Nanobody mutations against a DUF3471 domain-containing protein from Trichocoleus

Target sequence: MISNSEHDVNDIGLHLLEPRYLLAKHHPPRQRQAIPVDPNLFDAYVGRYELAPDFILTITKEHDRLYAQATGQSQVELFAETETQFFITEVDVQITFVRDPQGHVKHLILHQAGQDLTAPKLNQDTEL

Starting nanobody, numbered sequentially along the chain: EVQLVESGGGLVQAGGSLRLSCVASGILIELHIIAWYRQPPGNERDWVATIYGVLLGYADSVKGRFTVSRDNAKNTLYLQMNSLEPEDTATYYCWDKQNQIWGQGTLVTVSS

A model of the two together, with the target as the first chain:
């Protein structure tokens, strides 16, 4: 029987929400520090953003806190590094909301593993 | 040239398991958004799951039964399918968002 031993070193799916697996794979997670940000800014960030067809990142605001939820995943809290840049503590992922001069957000940039992904905001009229 | 090649499909009884593979060439699979889709006979293609780095997403119909994993050394994505139902019968495709490239598909038939 041809058995590829390949899966043992890449069993990432079982541990995606555990930051320690990220540390073991490539680099230690960066230490990031949350700053206080006016929660009224979060209203512009709320919405649904397309990472890929059928793979949506939903941004919500609850009790002056900002949350992200990818399709089929648990919700996680976003912590601000700046007024527009946020991070997740569970995994080494950061999100930049791109505001236009009027303060509207039409897309975000998701940063992970040295890669940037632009996710356009869906259904522009539904963010309210 | 970017290519995705699926394999591992076959005939399985309801309640059984299969593991599908998607082997990539021309890209590093860990740096791309890669998804599994399936097309039941006579129907449209349905989303199954997506992986991008540490982010995973699953369709509600497969959540808890299907698991995506990746072997970066073999440049291969896997779909472990457990507790298969006849409704899972379909041709399964992997897809690379960045290049808009589909594989040729692998047929899964789940008998009752």
């Amino acid at each position: 029987m041809i058995s590829n031993s390949e899966h043992d070193v890449n069993d990432i799916g079982l541990h995606l929400l555990e930051p320690r697996y990220l540390l073991a794979k490539h680099h230690p997670p960066r230490q990031r520090q949350a700053i206080p940000v006016d929660p009224n800014l979060f209203d512009a960030y709320v919405g649904r953003y397309e990472l890929a067809p059928d793979f949506i990142l939903t941004i919500t605001k609850e009790h002056d806190r900002l949350y992200a939820q990818a399709t089929g995943q648990s919700q996680v809290e976003l912590f601000a590094e700046t007024e527009t840049q946020f991070f997740i503590t569970e995994v080494d992922v950061q999100i930049t909301f791109v505001r236009d001069p009027q303060g509207h957000v039409k897309h975000l940039i998701l940063h992970q593993a040295g890669q940037d992904l632009t996710a356009p905001k869906l259904n522009q009229d539904t963010e309210l | 040239e970017v290519q995705l090649v699926e394999s591992g499909g076959g005939l399985v009884q309801a309640g059984g398991s299969l593991r599908l593979s998607c082997v990539a060439s021309g890209i590093l699979i860990e740096l791309h958004i890669i998804a599994w889709y399936r097309q039941p006979p006579g129907n449209e293609r349905d989303w199954v799951a997506t992986i991008y780095g540490v982010l995973l997403g699953y369709a509600d119909s497969v959540k808890g039964r299907f698991t995506v994993s990746r072997d970066n050394a073999k440049n291969t994505l896997y779909l472990q399918m457990n507790s298969l139902e006849p409704e899972d019968t379909a041709t399964y495709y992997c897809w690379d968002k960045q290049n808009q490239i589909w594989g040729q598909g692998t047929l899964v038939t789940v008998s009752s």

All structures and effects on binding here are a prediction model's best guesses, not measurements.

Trial 1. L56→R/G57→S changes the binder's CDR2. The starting design, our first reference, has no reliable pose, so the old residues have no known partners. With this pair, predicted association is disfavored relative to the reference. The variant cannot be placed reliably either, so contacts offer no explanation.

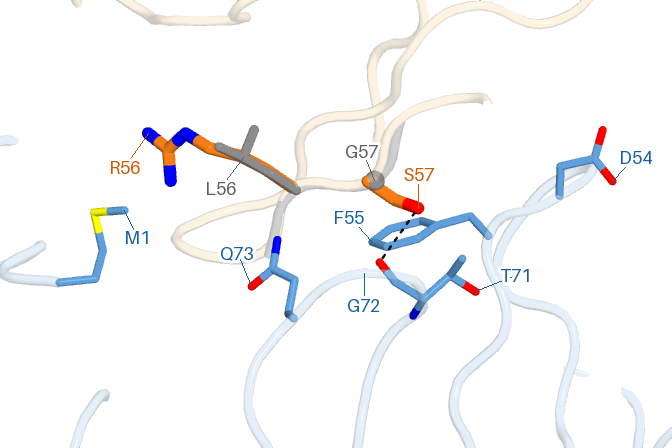
L56→R/G57→S near target D54, F55, T71 and Q73, with the old binder overlaid on the new pose, old side chains gray, new ones orange and target residues blue. Only one of the repeated predictions is pictured each time, with dashes for its possible hydrogen bonds; only those that persist from model to model count as bonds in the text.

Trial 2. V54→D/K97→R puts an acid in CDR2 and swaps one base for another in CDR3, again with no contacts to go on. By the model's reckoning, this is a weaker binder than the reference. The pose stays uncertain, and neither mutation can be singled out.

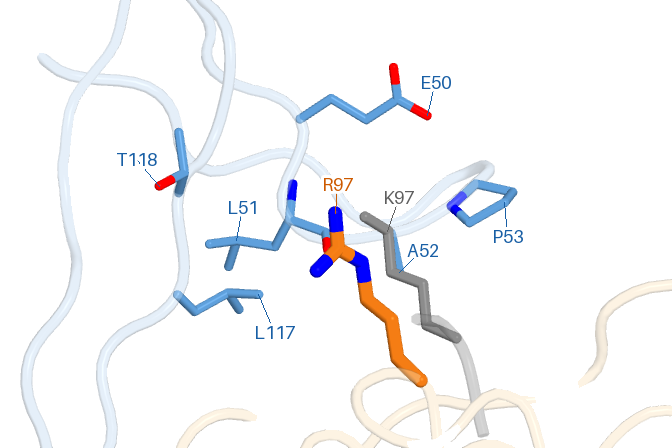
K97→R near target E50, L51, A52 and P53.

Trial 3. L55→T replaces a CDR2 leucine, so far without assignable contacts, with a smaller, more polar residue. The binder is then expected to hold the target less tightly. Lost hydrophobic surface could be the cause, but there is no dependable pose to check.

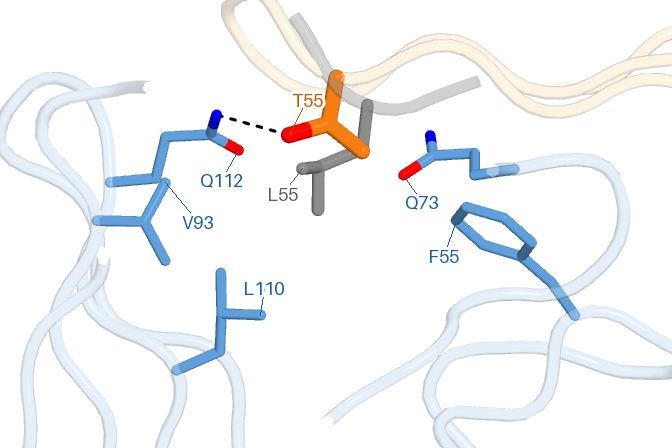
L55→T near target F55, V93 and L110.

Trial 4. K97→Y trades the CDR3 lysine, which has no established partner, for an aromatic ring. This greatly boosts predicted binding, and the variant becomes the reference. A defined pose emerges, with Y97 lying against target A52 and P53. Aromatic rings pair well with proline, so this small nonpolar patch probably gives the binder an anchor.

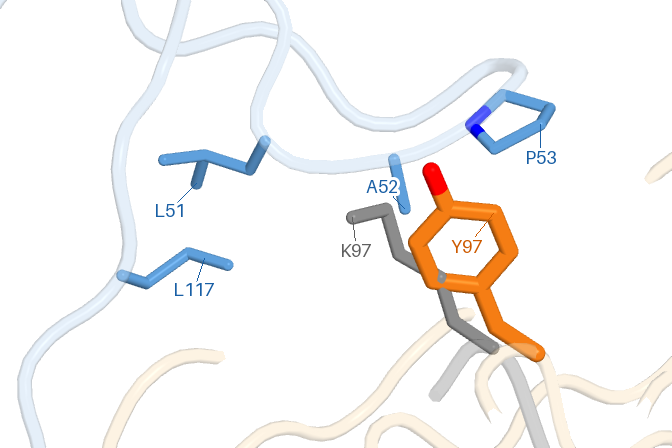
K97→Y near target L51, A52 and P53.

Trial 5. I33→P/Y58→F alters CDR1 and CDR2. Binder I33 rests on target A52 and L117, while Y58 makes a backbone-to-backbone hydrogen bond with target T71. When the pair is introduced, the modelled complex is much weaker. The binder shifts: P33 only grazes target L51 and A52, and F58 only brushes T71, G72 and Q73. Binder L56 gains a backbone hydrogen bond to target Q73, apparently too little compensation. Proline may distort CDR1, but its effect cannot be separated from that of the missing tyrosine hydroxyl.

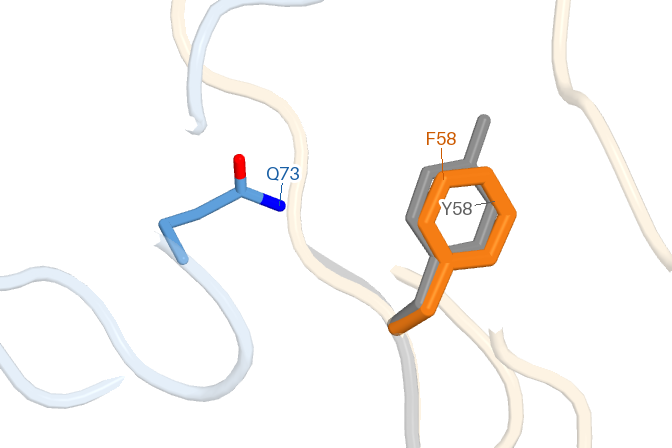
Y58→F near target Q73, with the old binder overlaid on the new pose.

Trial 6. G57→S/Y97→P changes a CDR2 glycine that skims target F55, T71 and Q73, plus the tyrosine on target A52 and P53. Predicted association is strongly disfavored relative to the reference, and the pose becomes uncertain. Losing the ring is a plausible cause, although serine may also strain a backbone that suits glycine.

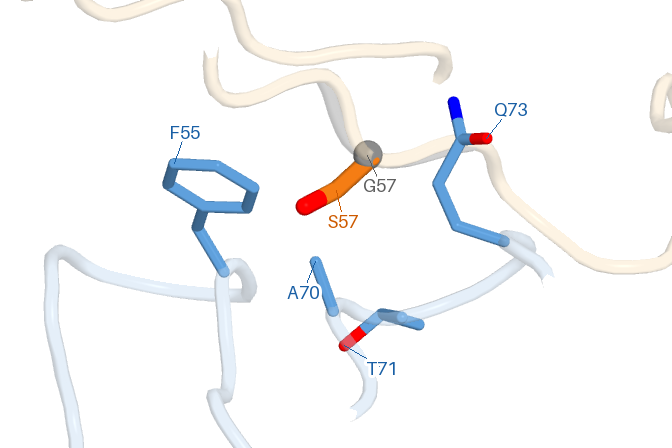
G57→S near target F55, T71 and Q73, overlaid on the reference pose.

Trial 7. Y52→F/G53→D changes adjacent CDR2 residues. Binder Y52 nestles against target L110, Q112 and L117 and has a backbone hydrogen bond to Q112, which G53 lightly touches. The model makes this a far weaker binder than the reference, with no reliable pose. Phenylalanine keeps the ring, so either the hydroxyl may matter or a charged side chain at 53 may fit poorly.

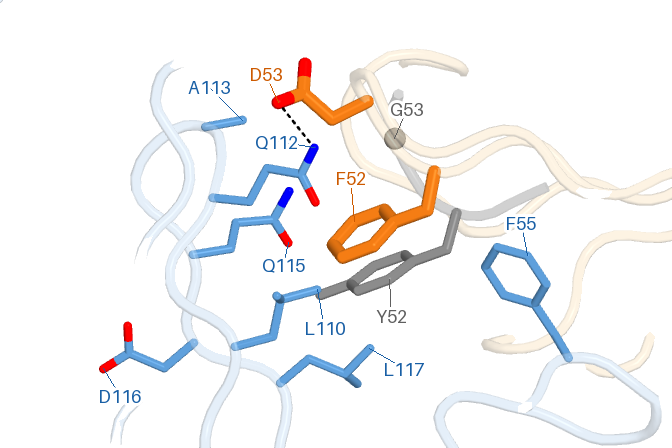
Y52→F/G53→D near target L110, Q112, D116 and L117.

Trial 8. Y97→L puts an aliphatic side chain in place of the CDR3 ring on target A52 and P53. The binder is expected to grip the target far less tightly, and it loses its defined pose. This single mutation suggests that hydrophobicity is not enough: the patch seems to prefer tyrosine's flat face or longer reach.

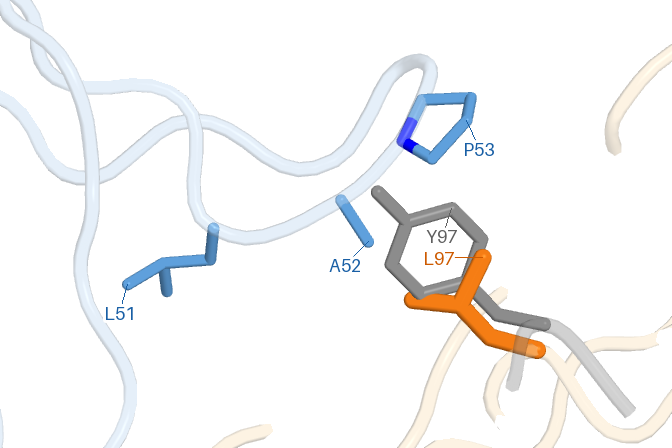
Y97→L near target L51, A52 and P53.

Trial 9. Y52→E/V54→Y replaces the CDR2 tyrosine on target L110, Q112 and L117, and a valine that sits against target V91 with a backbone hydrogen bond to Q112. Together they sharply reduce predicted binding, leaving no trustworthy pose. A carboxylate is probably unwelcome between two leucines, and tyrosine may be too bulky for the valine's place.

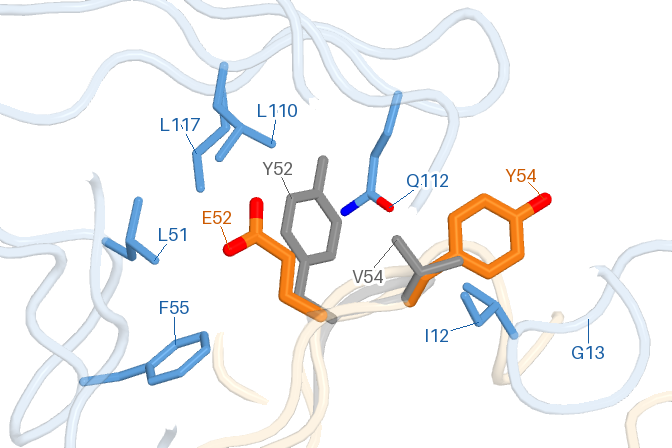
Y52→E/V54→Y near target F55, L110, Q112 and L117, overlaid on the reference pose.

Trial 10. Y52→H/L55→Y changes that same tyrosine and the binder leucine lying against target F55 and L110. With both introduced, the computed complex is much weaker and its pose uncertain. Histidine offers the target's leucines a smaller, more polar ring, while Y55 may crowd the site. Either could account for the drop.

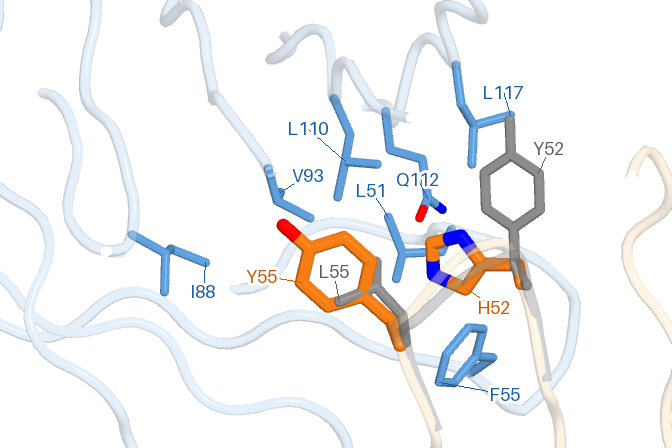
Y52→H/L55→Y near target F55, V93, L110 and L117, overlaid on the reference pose.

Trial 11. T50→S/Q98→E trims a CDR2 threonine touching target F55 and adds a charge to a CDR3 glutamine with no consistent partner. Predicted association is favored over the reference, so both mutations are carried forward. S50 still meets target F55, and E98 forms a salt bridge with R20 on a target helix. As the pose shifts, binder L28 gains packing on target Y21, and binder I33 settles against target F55 while binder L55 leaves it. The salt bridge is an appealing explanation, but the smaller serine may also help the binder reseat.

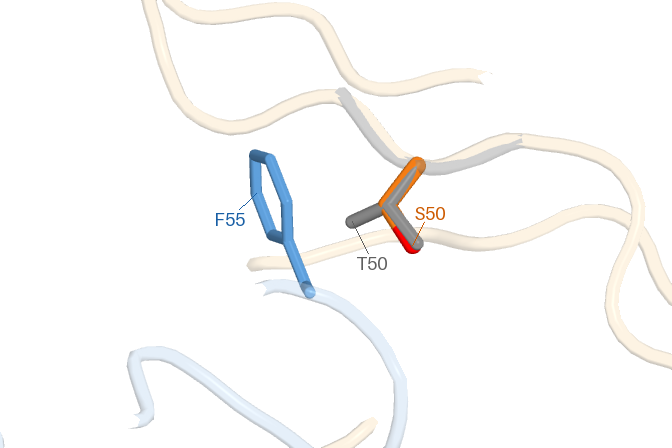
T50→S near target F55, with the old binder overlaid on the new pose.

Trial 12. I27→S/S50→L changes a CDR1 isoleucine that grazes target Y21 and the serine against target F55. By the model's reckoning, the variant binds far more weakly than the reference, and it has no dependable pose. Leucine may not fit where serine and threonine do, though I27→S could contribute.

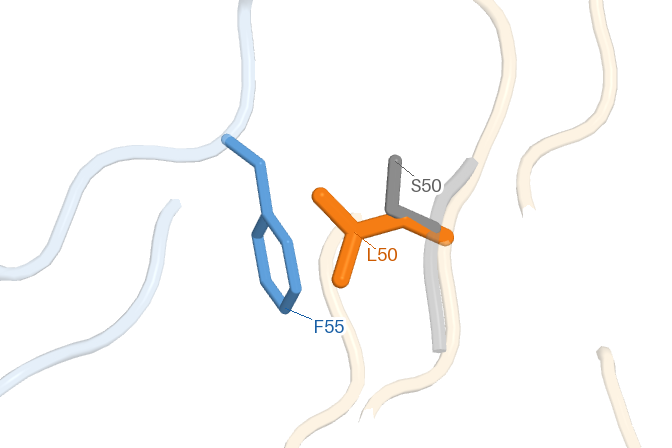
S50→L near target F55, overlaid on the reference pose.

Trial 13. I27→Y enlarges the CDR1 residue at the edge of target Y21. The binder is expected to hold about as tightly as the reference, which stays unchanged. Y27 finds no lasting contact, and binder L28 stops packing on target Y21. Neither of those side-chain contacts appears essential.

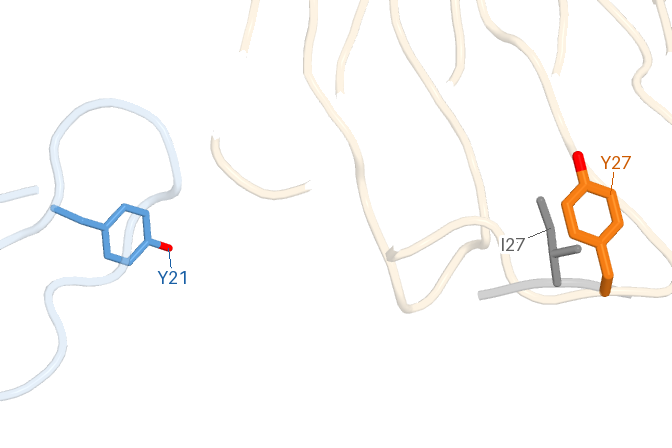
I27→Y near target Y21.

Trial 14. L56→G removes a CDR2 side chain at a position only lightly touching target F55, A70, T71 and Q73. This reduces predicted binding. The pose shifts, yet glycine brushes the same residues, so the contacts don't explain the loss. A second glycine beside binder G57 may make the loop too flexible.

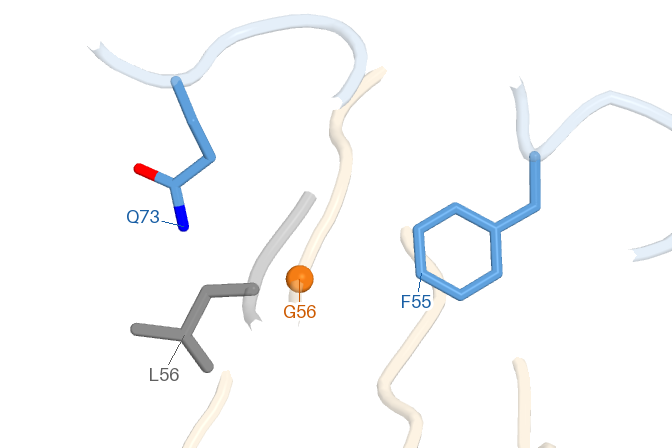
L56→G near target F55 and Q73.

Trial 15. Y97→K returns the original lysine to the CDR3 position on target A52 and P53. The modelled complex is weaker. K97 keeps contact with target A52 and hydrogen-bonds to the backbone of L51, but no longer covers P53. Binder Y37 also loses its hydrogen bond to target D54, and binder L28 its packing on target Y21. A new hydrogen bond seems a poor trade for the ring on proline.

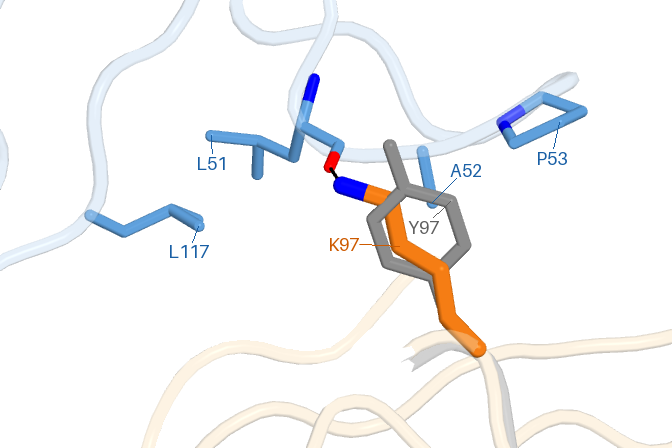
Y97→K near target L51, A52 and P53.

Trial 16. L28→M/Y52→S replaces the CDR1 leucine, which has packing and a backbone hydrogen bond with target Y21, and the CDR2 tyrosine on target L110, Q112 and L117. Predicted association is heavily disfavored relative to the reference, and no reliable pose remains. Serine probably leaves the target's leucines uncovered, though methionine's share is unknown.

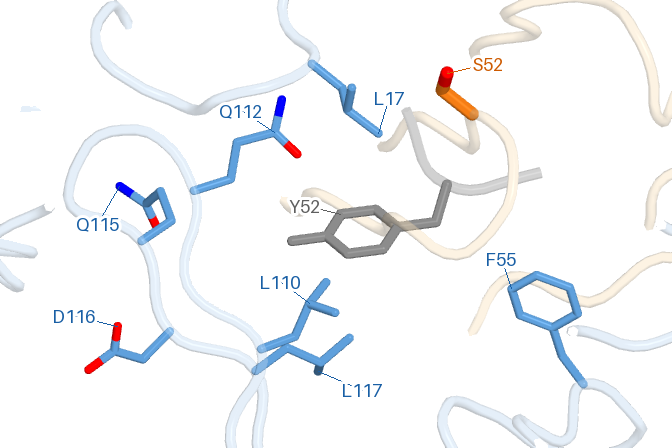
Y52→S near target F55, L110, Q112 and L117.

The best design is the one from trial 11, carrying T50→S/K97→Y/Q98→E. It is predicted to bind far better than the start, with moderate confidence in the interface.

Final sequence: EVQLVESGGGLVQAGGSLRLSCVASGILIELHIIAWYRQPPGNERDWVASIYGVLLGYADSVKGRFTVSRDNAKNTLYLQMNSLEPEDTATYYCWDYENQIWGQGTLVTVSS

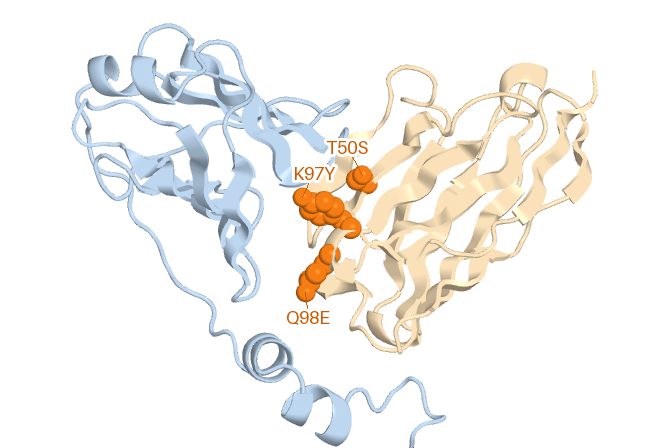
The final complex, with the target pale blue, the binder pale orange and side chains that differ from the start as orange spheres.

For this target, the predictions most clearly favor tyrosine at binder position 97, covering target A52 and P53. Leucine and lysine each do worse there as single mutations. Binder W95 also lies against P53, while framework Y37 hydrogen-bonds to that proline's backbone and to target D54.

On the target's strands, the predictions favor keeping binder Y52 against L110, Q112 and L117, supported by hydrophobic I33, V54 and L55. Every replacement of Y52 fares much worse, though always alongside another mutation. Binder Y58 and framework W47 and K63 engage the target loop from T71 to Q73.

A small residue at binder 50 facing target F55 and an acid at binder 98 facing target R20 are favored as a pair. Binder L31 and H32 also meet R20, while nearby position 27 accepts either isoleucine or tyrosine. The predictions argue against glycine at binder 56 and, less certainly because these come from paired mutations, against proline at 33 or 97, acids at 52 to 54, and extra bulk at 50, 54 or 55.